Client: My target is a DUF4313 domain-containing protein from Bacillota, possibly just one domain of it: MKEQPILGYDWEMGHEEIKLEIGTYYTGKGLYIGMLAKEDGVWESFSDLTVNLPFERSDVHEAFIQDFGSKEKLKFIQEHKLGKILPERGHSGFCTYAKVAFDLKRLEELDPEGMKRFYKDHPELEEQSQVPKKKKRNQMER

The starting nanobody is: DVQLVESGGGLVQPGGSLRLSCAASESIGSLRFLAWYRQGPGEQRELVAVINNKGNTIYADSVKGRFTISRDNAKNMVYLLMSNLRPEDTAVYYCNRLNSRPWGQGTQVTVSS

Predicted starting complex, target first:
């Protein structure tokens, strides 16, 4: 019944209404968070909230924030309670990148289908917090 | 599908200037955002400049004051005027709609003495 939540994002060129698109980066399997905006009635990619730095250390719930518009993106993260800004920064080329510890339960509220895909790519998270695989074992015992 | 083809790259000395062009296969007047990106050797592809359909522009900090993006909707062209070039500007430059695929072949810019 409920549509995916729409989040306000303010940047130098104005205001955008954003849906999150959550997934897993191919290289390194890090957390991907994309931002979709409506263009002529269709939700299309607008910007990436995260950036893939596969050689930088991060936990599964942590990701680096895209350098372009990073101040606006960090404000967006805080306003919508997506996660906590960490003191560590990532490096690539001539750029440094902010690091955020994302609230995975909050992300589930905002893109439940994306988070289902993310958990499939990280079965260690399913073993720690959920028991859907245990249901399959229960069926076999019957 | 709008095809965007980059051109105008080349070898230039530090401090030099170069204008990149991007030719669109279809009208660009309704495209809300057009952008230039670059990717240096072993680096992530990074956004360099964005221009909207009203002519407002945003630049990466690394190029502010040196690069100018523009668009000519009548000619279906996007441009990137690069001045005071530095060796770290060496990259393949790409023109695209904001955050879109596929990418073109790009145009190589090499800043070397």
């Amino acid at each position: 019944m409920k549509e995916q939540p729409i989040l306000g994002y303010d940047w130098e060129m104005g205001h955008e209404e954003i849906k999150l698109e959550i997934g897993t980066y191919y290289t390194g399997k890090g957390l991907y968070i994309g931002m979709l905006a409506k263009e002529d009635g269709v939700w299309e990619s607008f910007s990436d909230l995260t950036v893939n730095l596969p050689f930088e250390r991060s936990d599964v719930h942590e990701a680096f924030i895209q350098d372009f518009g990073s101040k606006e993106k960090l404000k967006f993260i805080q306003e919508h309670k997506l996660g906590k800004i960490l003191p560590e920064r990532g490096h690539s080329g001539f750029c440094t990148y902010a690091k955020v510890a994302f609230d995975l339960k909050r992300l589930e509220e905002l893109d439940p289908e994306g988070m289902k895909r993310f958990y499939k790519d990280h079965p260690e998270l399913e073993e720690q917090s959920q028991v859907p695989k245990k249901k399959k074992r229960n069926q076999m015992e019957r | 599908d709008v095809q965007l083809v980059e051109s105008g790259g080349g070898l230039v000395q530090p401090g030099g200037s170069l204008r990149l062009s991007c030719a669109a296969s279809e009208s660009i007047g309704s495209l809300r955002f057009l952008a230039w990106y670059r990717q240096g050797p072993g680096e992530q592809r990074e956004l360099v400049a964005v221009i909207n359909n009203k002519g407002n522009t945003i630049y990466a900090d690394s190029v502010k004051g040196r690069f100018t993006i523009s668009r000519d909707n009548a000619k279906n062209m996007v441009y990137l005027l690069m001045s005071n070039l530095r060796p770290e500007d060496t990259a393949v430059y790409y023109c695209n709609r904001l955050n879109s695929r596929p990418w073109g072949q790009g145009t190589q810019v090499t800043v070397s003495s």

How does it sit?

Consultant: Every pose and binding outcome here is computed, with nothing measured. Numbering runs sequentially along each chain. In the binder's CDR1, R32 forms salt bridges with target E16 and E39, while F33 rests against W11, M13 and F46. CDR2 residues V50, N52 and I58 gather around target M13. In CDR3, R97 pairs with target E44, L98 meets F46, and N99 hydrogen-bonds to S45 and D48. The framework reaches target N52, F68 and F94. Each trial alters the template, meaning the best binder so far.

Client: What does the first substitution, V50A in CDR2, do?

Consultant: It is expected to reduce affinity. Valine touches target M13 and F68, whereas the shorter alanine reaches only M13. Binder D61 gains hydrogen bonds, but sits near the like-charged target D67, and binder R97 loses its salt bridge. Valine stays.

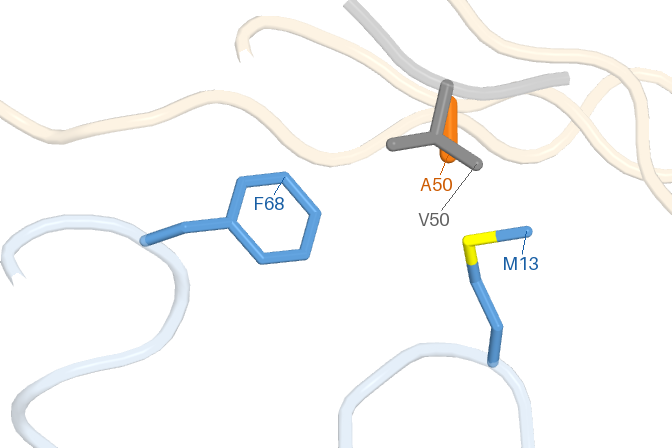
V50A beside target M13 and F68, with the old side chain gray, the new one orange and target residues blue. Only one of the repeated predictions is pictured each time, with dashes for its possible hydrogen bonds; the text goes by what most predictions agree on, which may be fewer bonds.

Client: And I58L, also in CDR2?

Consultant: Predicted affinity is essentially unchanged. Leucine meets the same target residues, W11, E12, M13 and F68, suggesting that either hydrophobic isomer fits. The template keeps isoleucine.

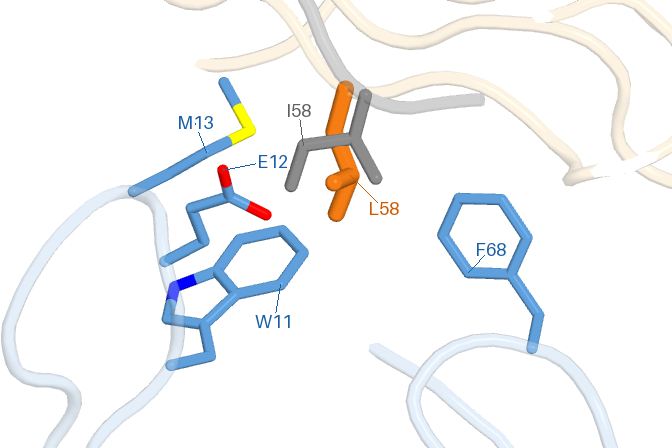
I58L among target W11, E12, M13 and F68.

Client: What about N99V in CDR3?

Consultant: It is predicted to bind worse. Valine still lies against target S45 and F46, but asparagine's hydrogen bonds to S45 and D48 disappear. A nonpolar side chain cannot replace the amide's bonding, which probably explains the loss.

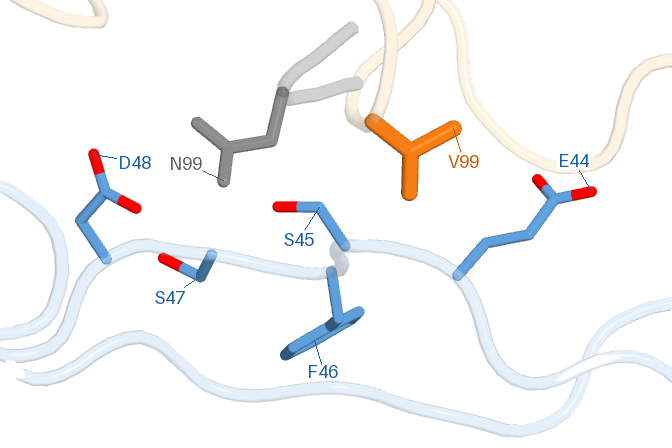
N99V along target residues E44 to D48.

Client: How does N99S compare with the template?

Consultant: Predicted affinity decreases sharply. Serine only grazes target S45, the hydrogen bonds are gone, and the binder shifts. Although polar, serine may be too short to span S45 and D48.

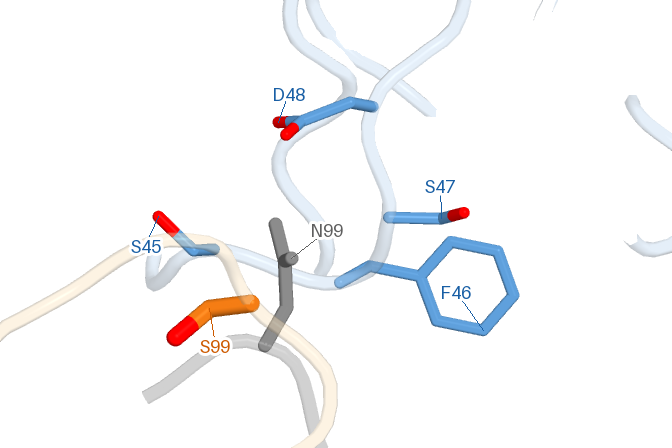
N99S near target S45, F46, S47 and D48.

Client: What happens with N56K in CDR2?

Consultant: This substitution is expected to enhance affinity, and it enters the template. Asparagine hardly reaches target M13; lysine lies against it and hydrogen-bonds to the backbone of target E12. Its long hydrocarbon stem and terminal amine seem to suit both roles, even though binder N99 loses some packing.

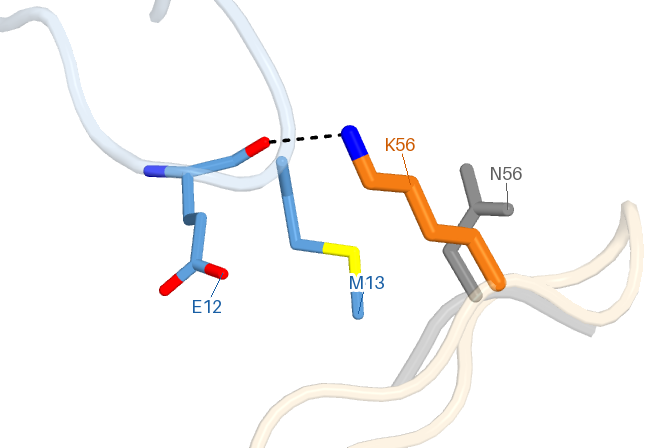
N56K beside target E12 and M13.

Client: And Y59F, further along CDR2?

Consultant: It is predicted to bind about as well as the template. Either ring only brushes target F68, so the hydroxyl appears to matter little. Binder N99 regains some packing without evident benefit, and tyrosine stays.

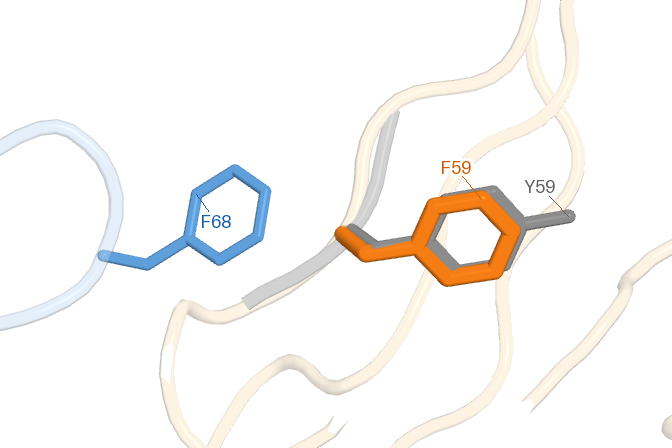
Y59F near target F68.

Client: What does L98Y do in CDR3?

Consultant: It is predicted to bind far worse. Tyrosine keeps leucine's contact with target F46 and adds a hydrogen bond to S47, while binder Q44 loses contact with target V51. These changes don't explain so large a drop, though the rigid ring may be hard to accommodate.

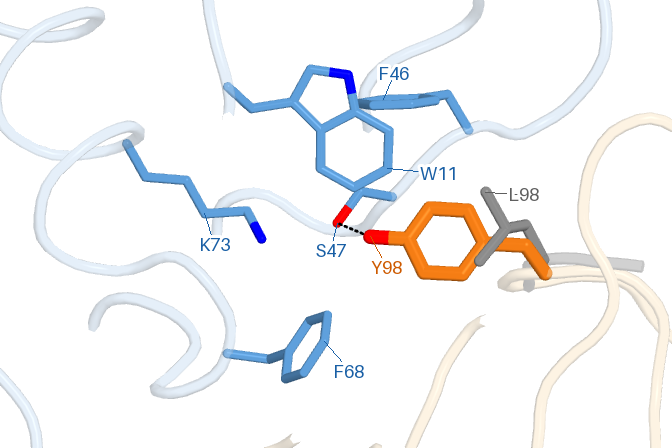
L98Y with target W11, F46, S47, F68 and K73.

Client: Next door, how does N99H fare?

Consultant: It is expected to reduce affinity greatly. Histidine gives up the hydrogen bonds to target S45 and D48 and rests against E39 and E44 instead. The binder moves, and its R97 loses the salt bridge to target E44. The ring apparently cannot reproduce the amide's geometry.

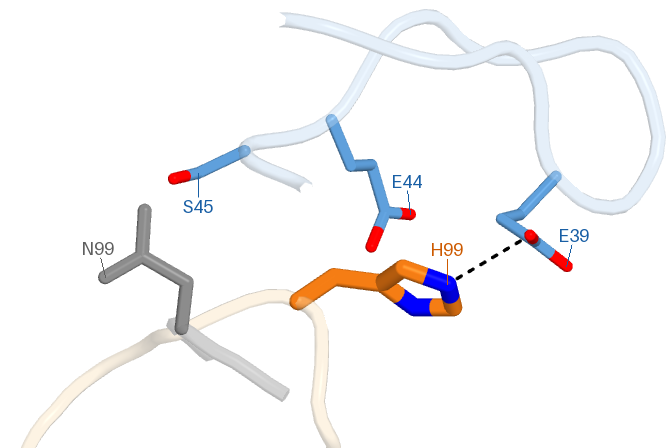
N99H near target E39, E44 and S45, with the old binder overlaid on the new pose.

Client: What about F33R in CDR1?

Consultant: Predicted affinity decreases steeply. In the template, phenylalanine sits against target W11, M13 and E16. With arginine the binder cannot be placed reliably, so the new contacts are unknown. Plausibly, a charge is a poor replacement for an aromatic ring on this largely hydrophobic patch.

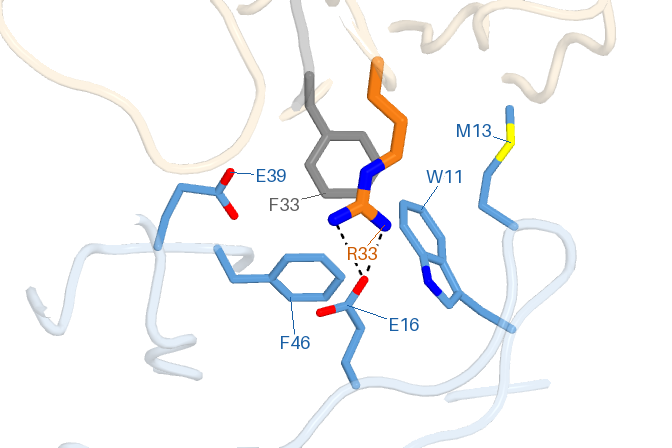
F33R with target W11, M13, E16, E39 and F46.

Client: And the trial with L98M?

Consultant: Predicted affinity increases, so M98 joins K56 in the template. Methionine preserves the contact with target F46 and also reaches W11. Its flexible, unbranched chain probably lets it settle against both aromatic rings.

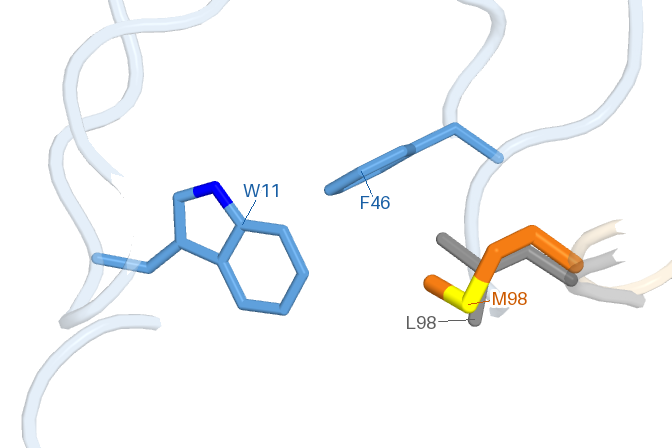
L98M beside target W11 and F46.

Client: What follows from R32E in CDR1?

Consultant: That design is predicted to bind much worse. Arginine's salt bridges to target E16 and E39 vanish, and glutamate puts a negative charge near E16. Binder F33 also loses its contact with that residue. Trading attraction for repulsion is the likely cause.

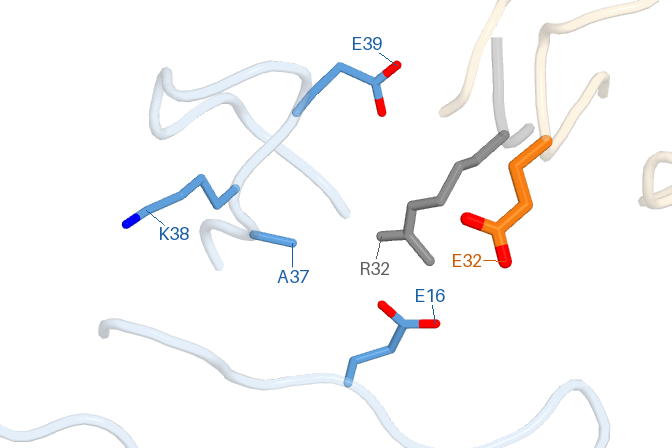
R32E near target E16, A37, K38 and E39.

Client: How about I58S?

Consultant: It is expected to reduce affinity. Serine hydrogen-bonds to target E12 and still touches M13 and F68, but no longer reaches W11. Although binder V50 now meets that tryptophan, the gains seem not to repay the lost hydrophobic bulk.

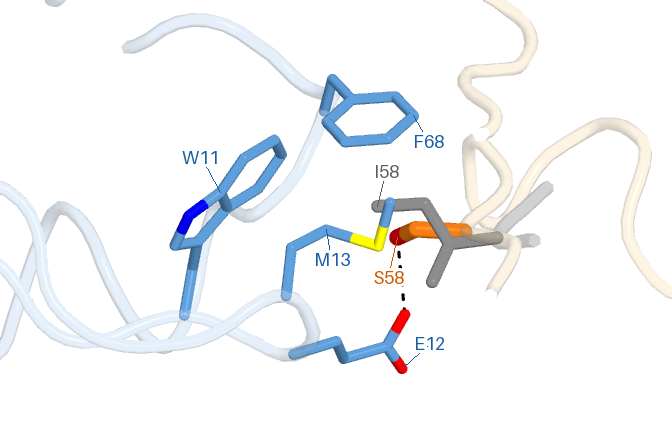
I58S among target W11, E12, M13 and F68.

Client: And its neighbour, T57N?

Consultant: Predicted affinity holds about level. Both residues make only glancing contact with target M13, so this side chain probably contributes little. The template retains threonine.

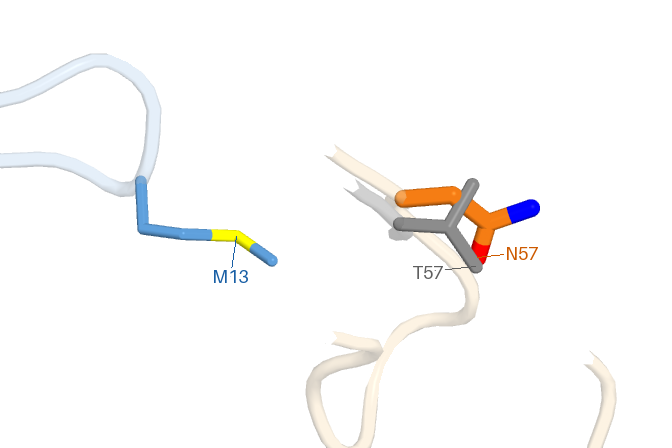
T57N near target M13.

Client: What does M98A do?

Consultant: It is expected to reduce affinity substantially. Methionine's packing against target W11 and F46 is lost, leaving alanine just skimming S45 and F46. A lone methyl group appears too small to fill this space.

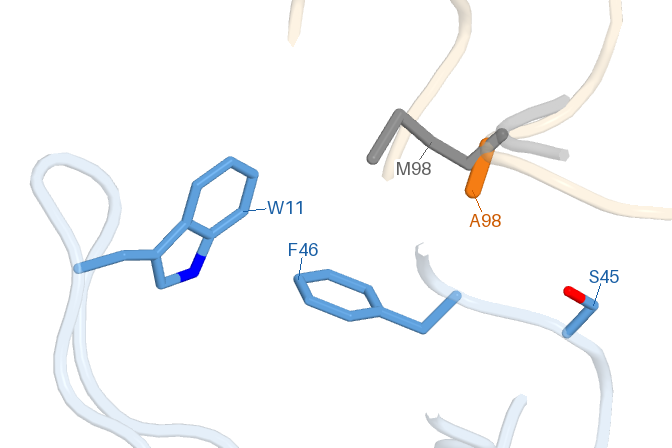
M98A with target W11, S45 and F46.

Client: What happens when N99V is made on the current template?

Consultant: Here it is predicted to bind far worse, a larger penalty than on the starting design. Valine touches target E39 and F46, and again the hydrogen bonds to S45 and D48 are missing. The contacts leave the difference in severity unexplained.

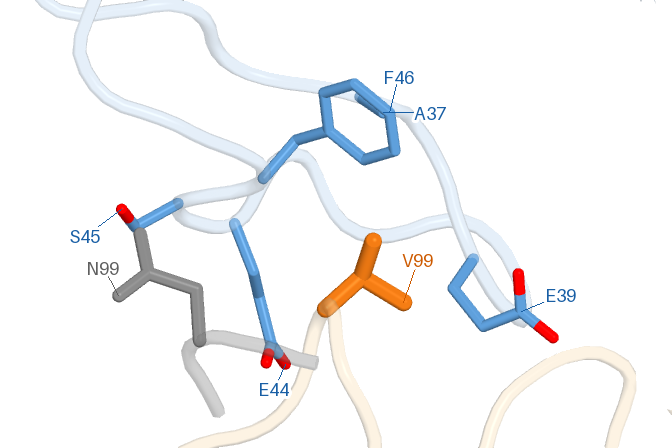
N99V near target A37, E39, E44, S45 and F46, with the old binder overlaid on the new pose.

Client: And N99T?

Consultant: Predicted affinity decreases markedly. Threonine rests against target S45 but makes none of asparagine's hydrogen bonds, and new contacts from binder E43 and V50 don't compensate. As with serine, a short hydroxyl side chain seems unable to stand in for the amide.

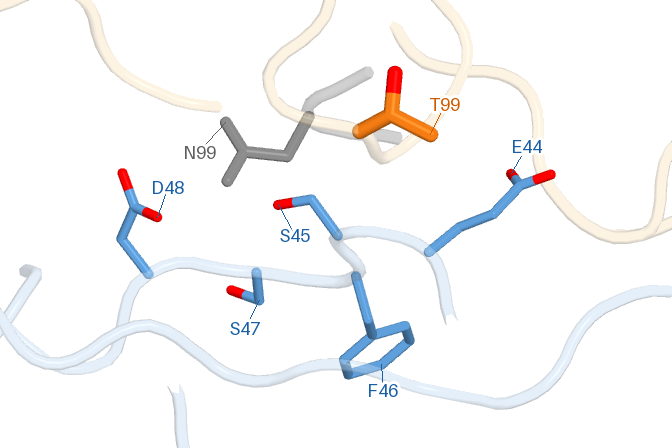
N99T along target residues E44 to D48.

Client: How does I58K fare?

Consultant: It is predicted to bind much worse. Lysine gains a salt bridge to target E12 but loses isoleucine's contact with M13. Binder K56 also parts from target M13, and binder M98 from target W11. A charge here may unsettle the hydrophobic cluster at a cost the salt bridge cannot cover.

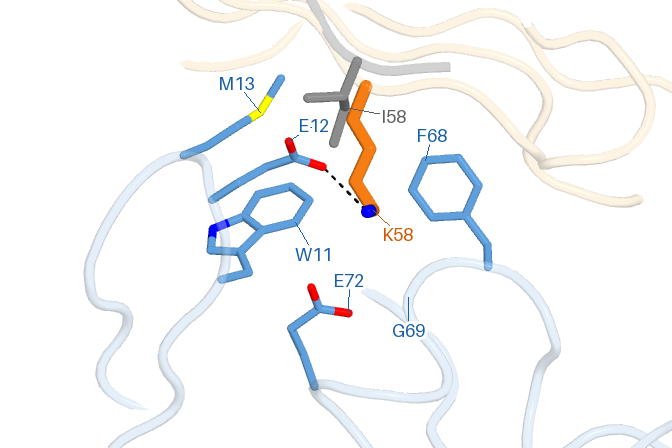
I58K with target W11, E12, M13, F68, G69 and E72.

Client: Which design comes out best overall?

Consultant: The template carrying N56K and L98M. It is predicted to bind far better than the starting design, and its interface is modelled with confidence. Its sequence is: DVQLVESGGGLVQPGGSLRLSCAASESIGSLRFLAWYRQGPGEQRELVAVINNKGKTIYADSVKGRFTISRDNAKNMVYLLMSNLRPEDTAVYYCNRMNSRPWGQGTQVTVSS

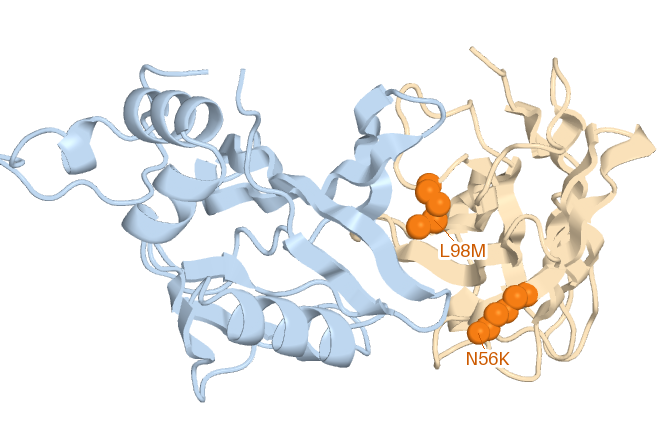
The whole final complex, with the target pale blue, the binder pale orange and the N56K and L98M side chains as orange spheres.

Client: So what does this target want from a binder?

Consultant: The predictions favor hydrophobic cover over target W11, M13, F46 and F68. On the binder, that means phenylalanine at 33, valine rather than alanine at 50, isoleucine or leucine at 58, and flexible methionine at 98.

Around that patch, they favor precisely placed polar groups. Binder R32 supplies a positive charge for target E16 and E39, and binder K56 reaches the backbone of target E12. Binder N99 bonds to target S45 and D48, a role that valine, serine, histidine and threonine all fail to fill. The conservative substitutions at binder positions 57 and 59 make little difference.

The predictions argue against a negative charge at binder position 32, a positive charge at 33 or 58, small side chains at 50, 58 or 98, and tyrosine at 98. An added hydrogen bond or salt bridge does not by itself raise predicted affinity, particularly where it costs hydrophobic packing.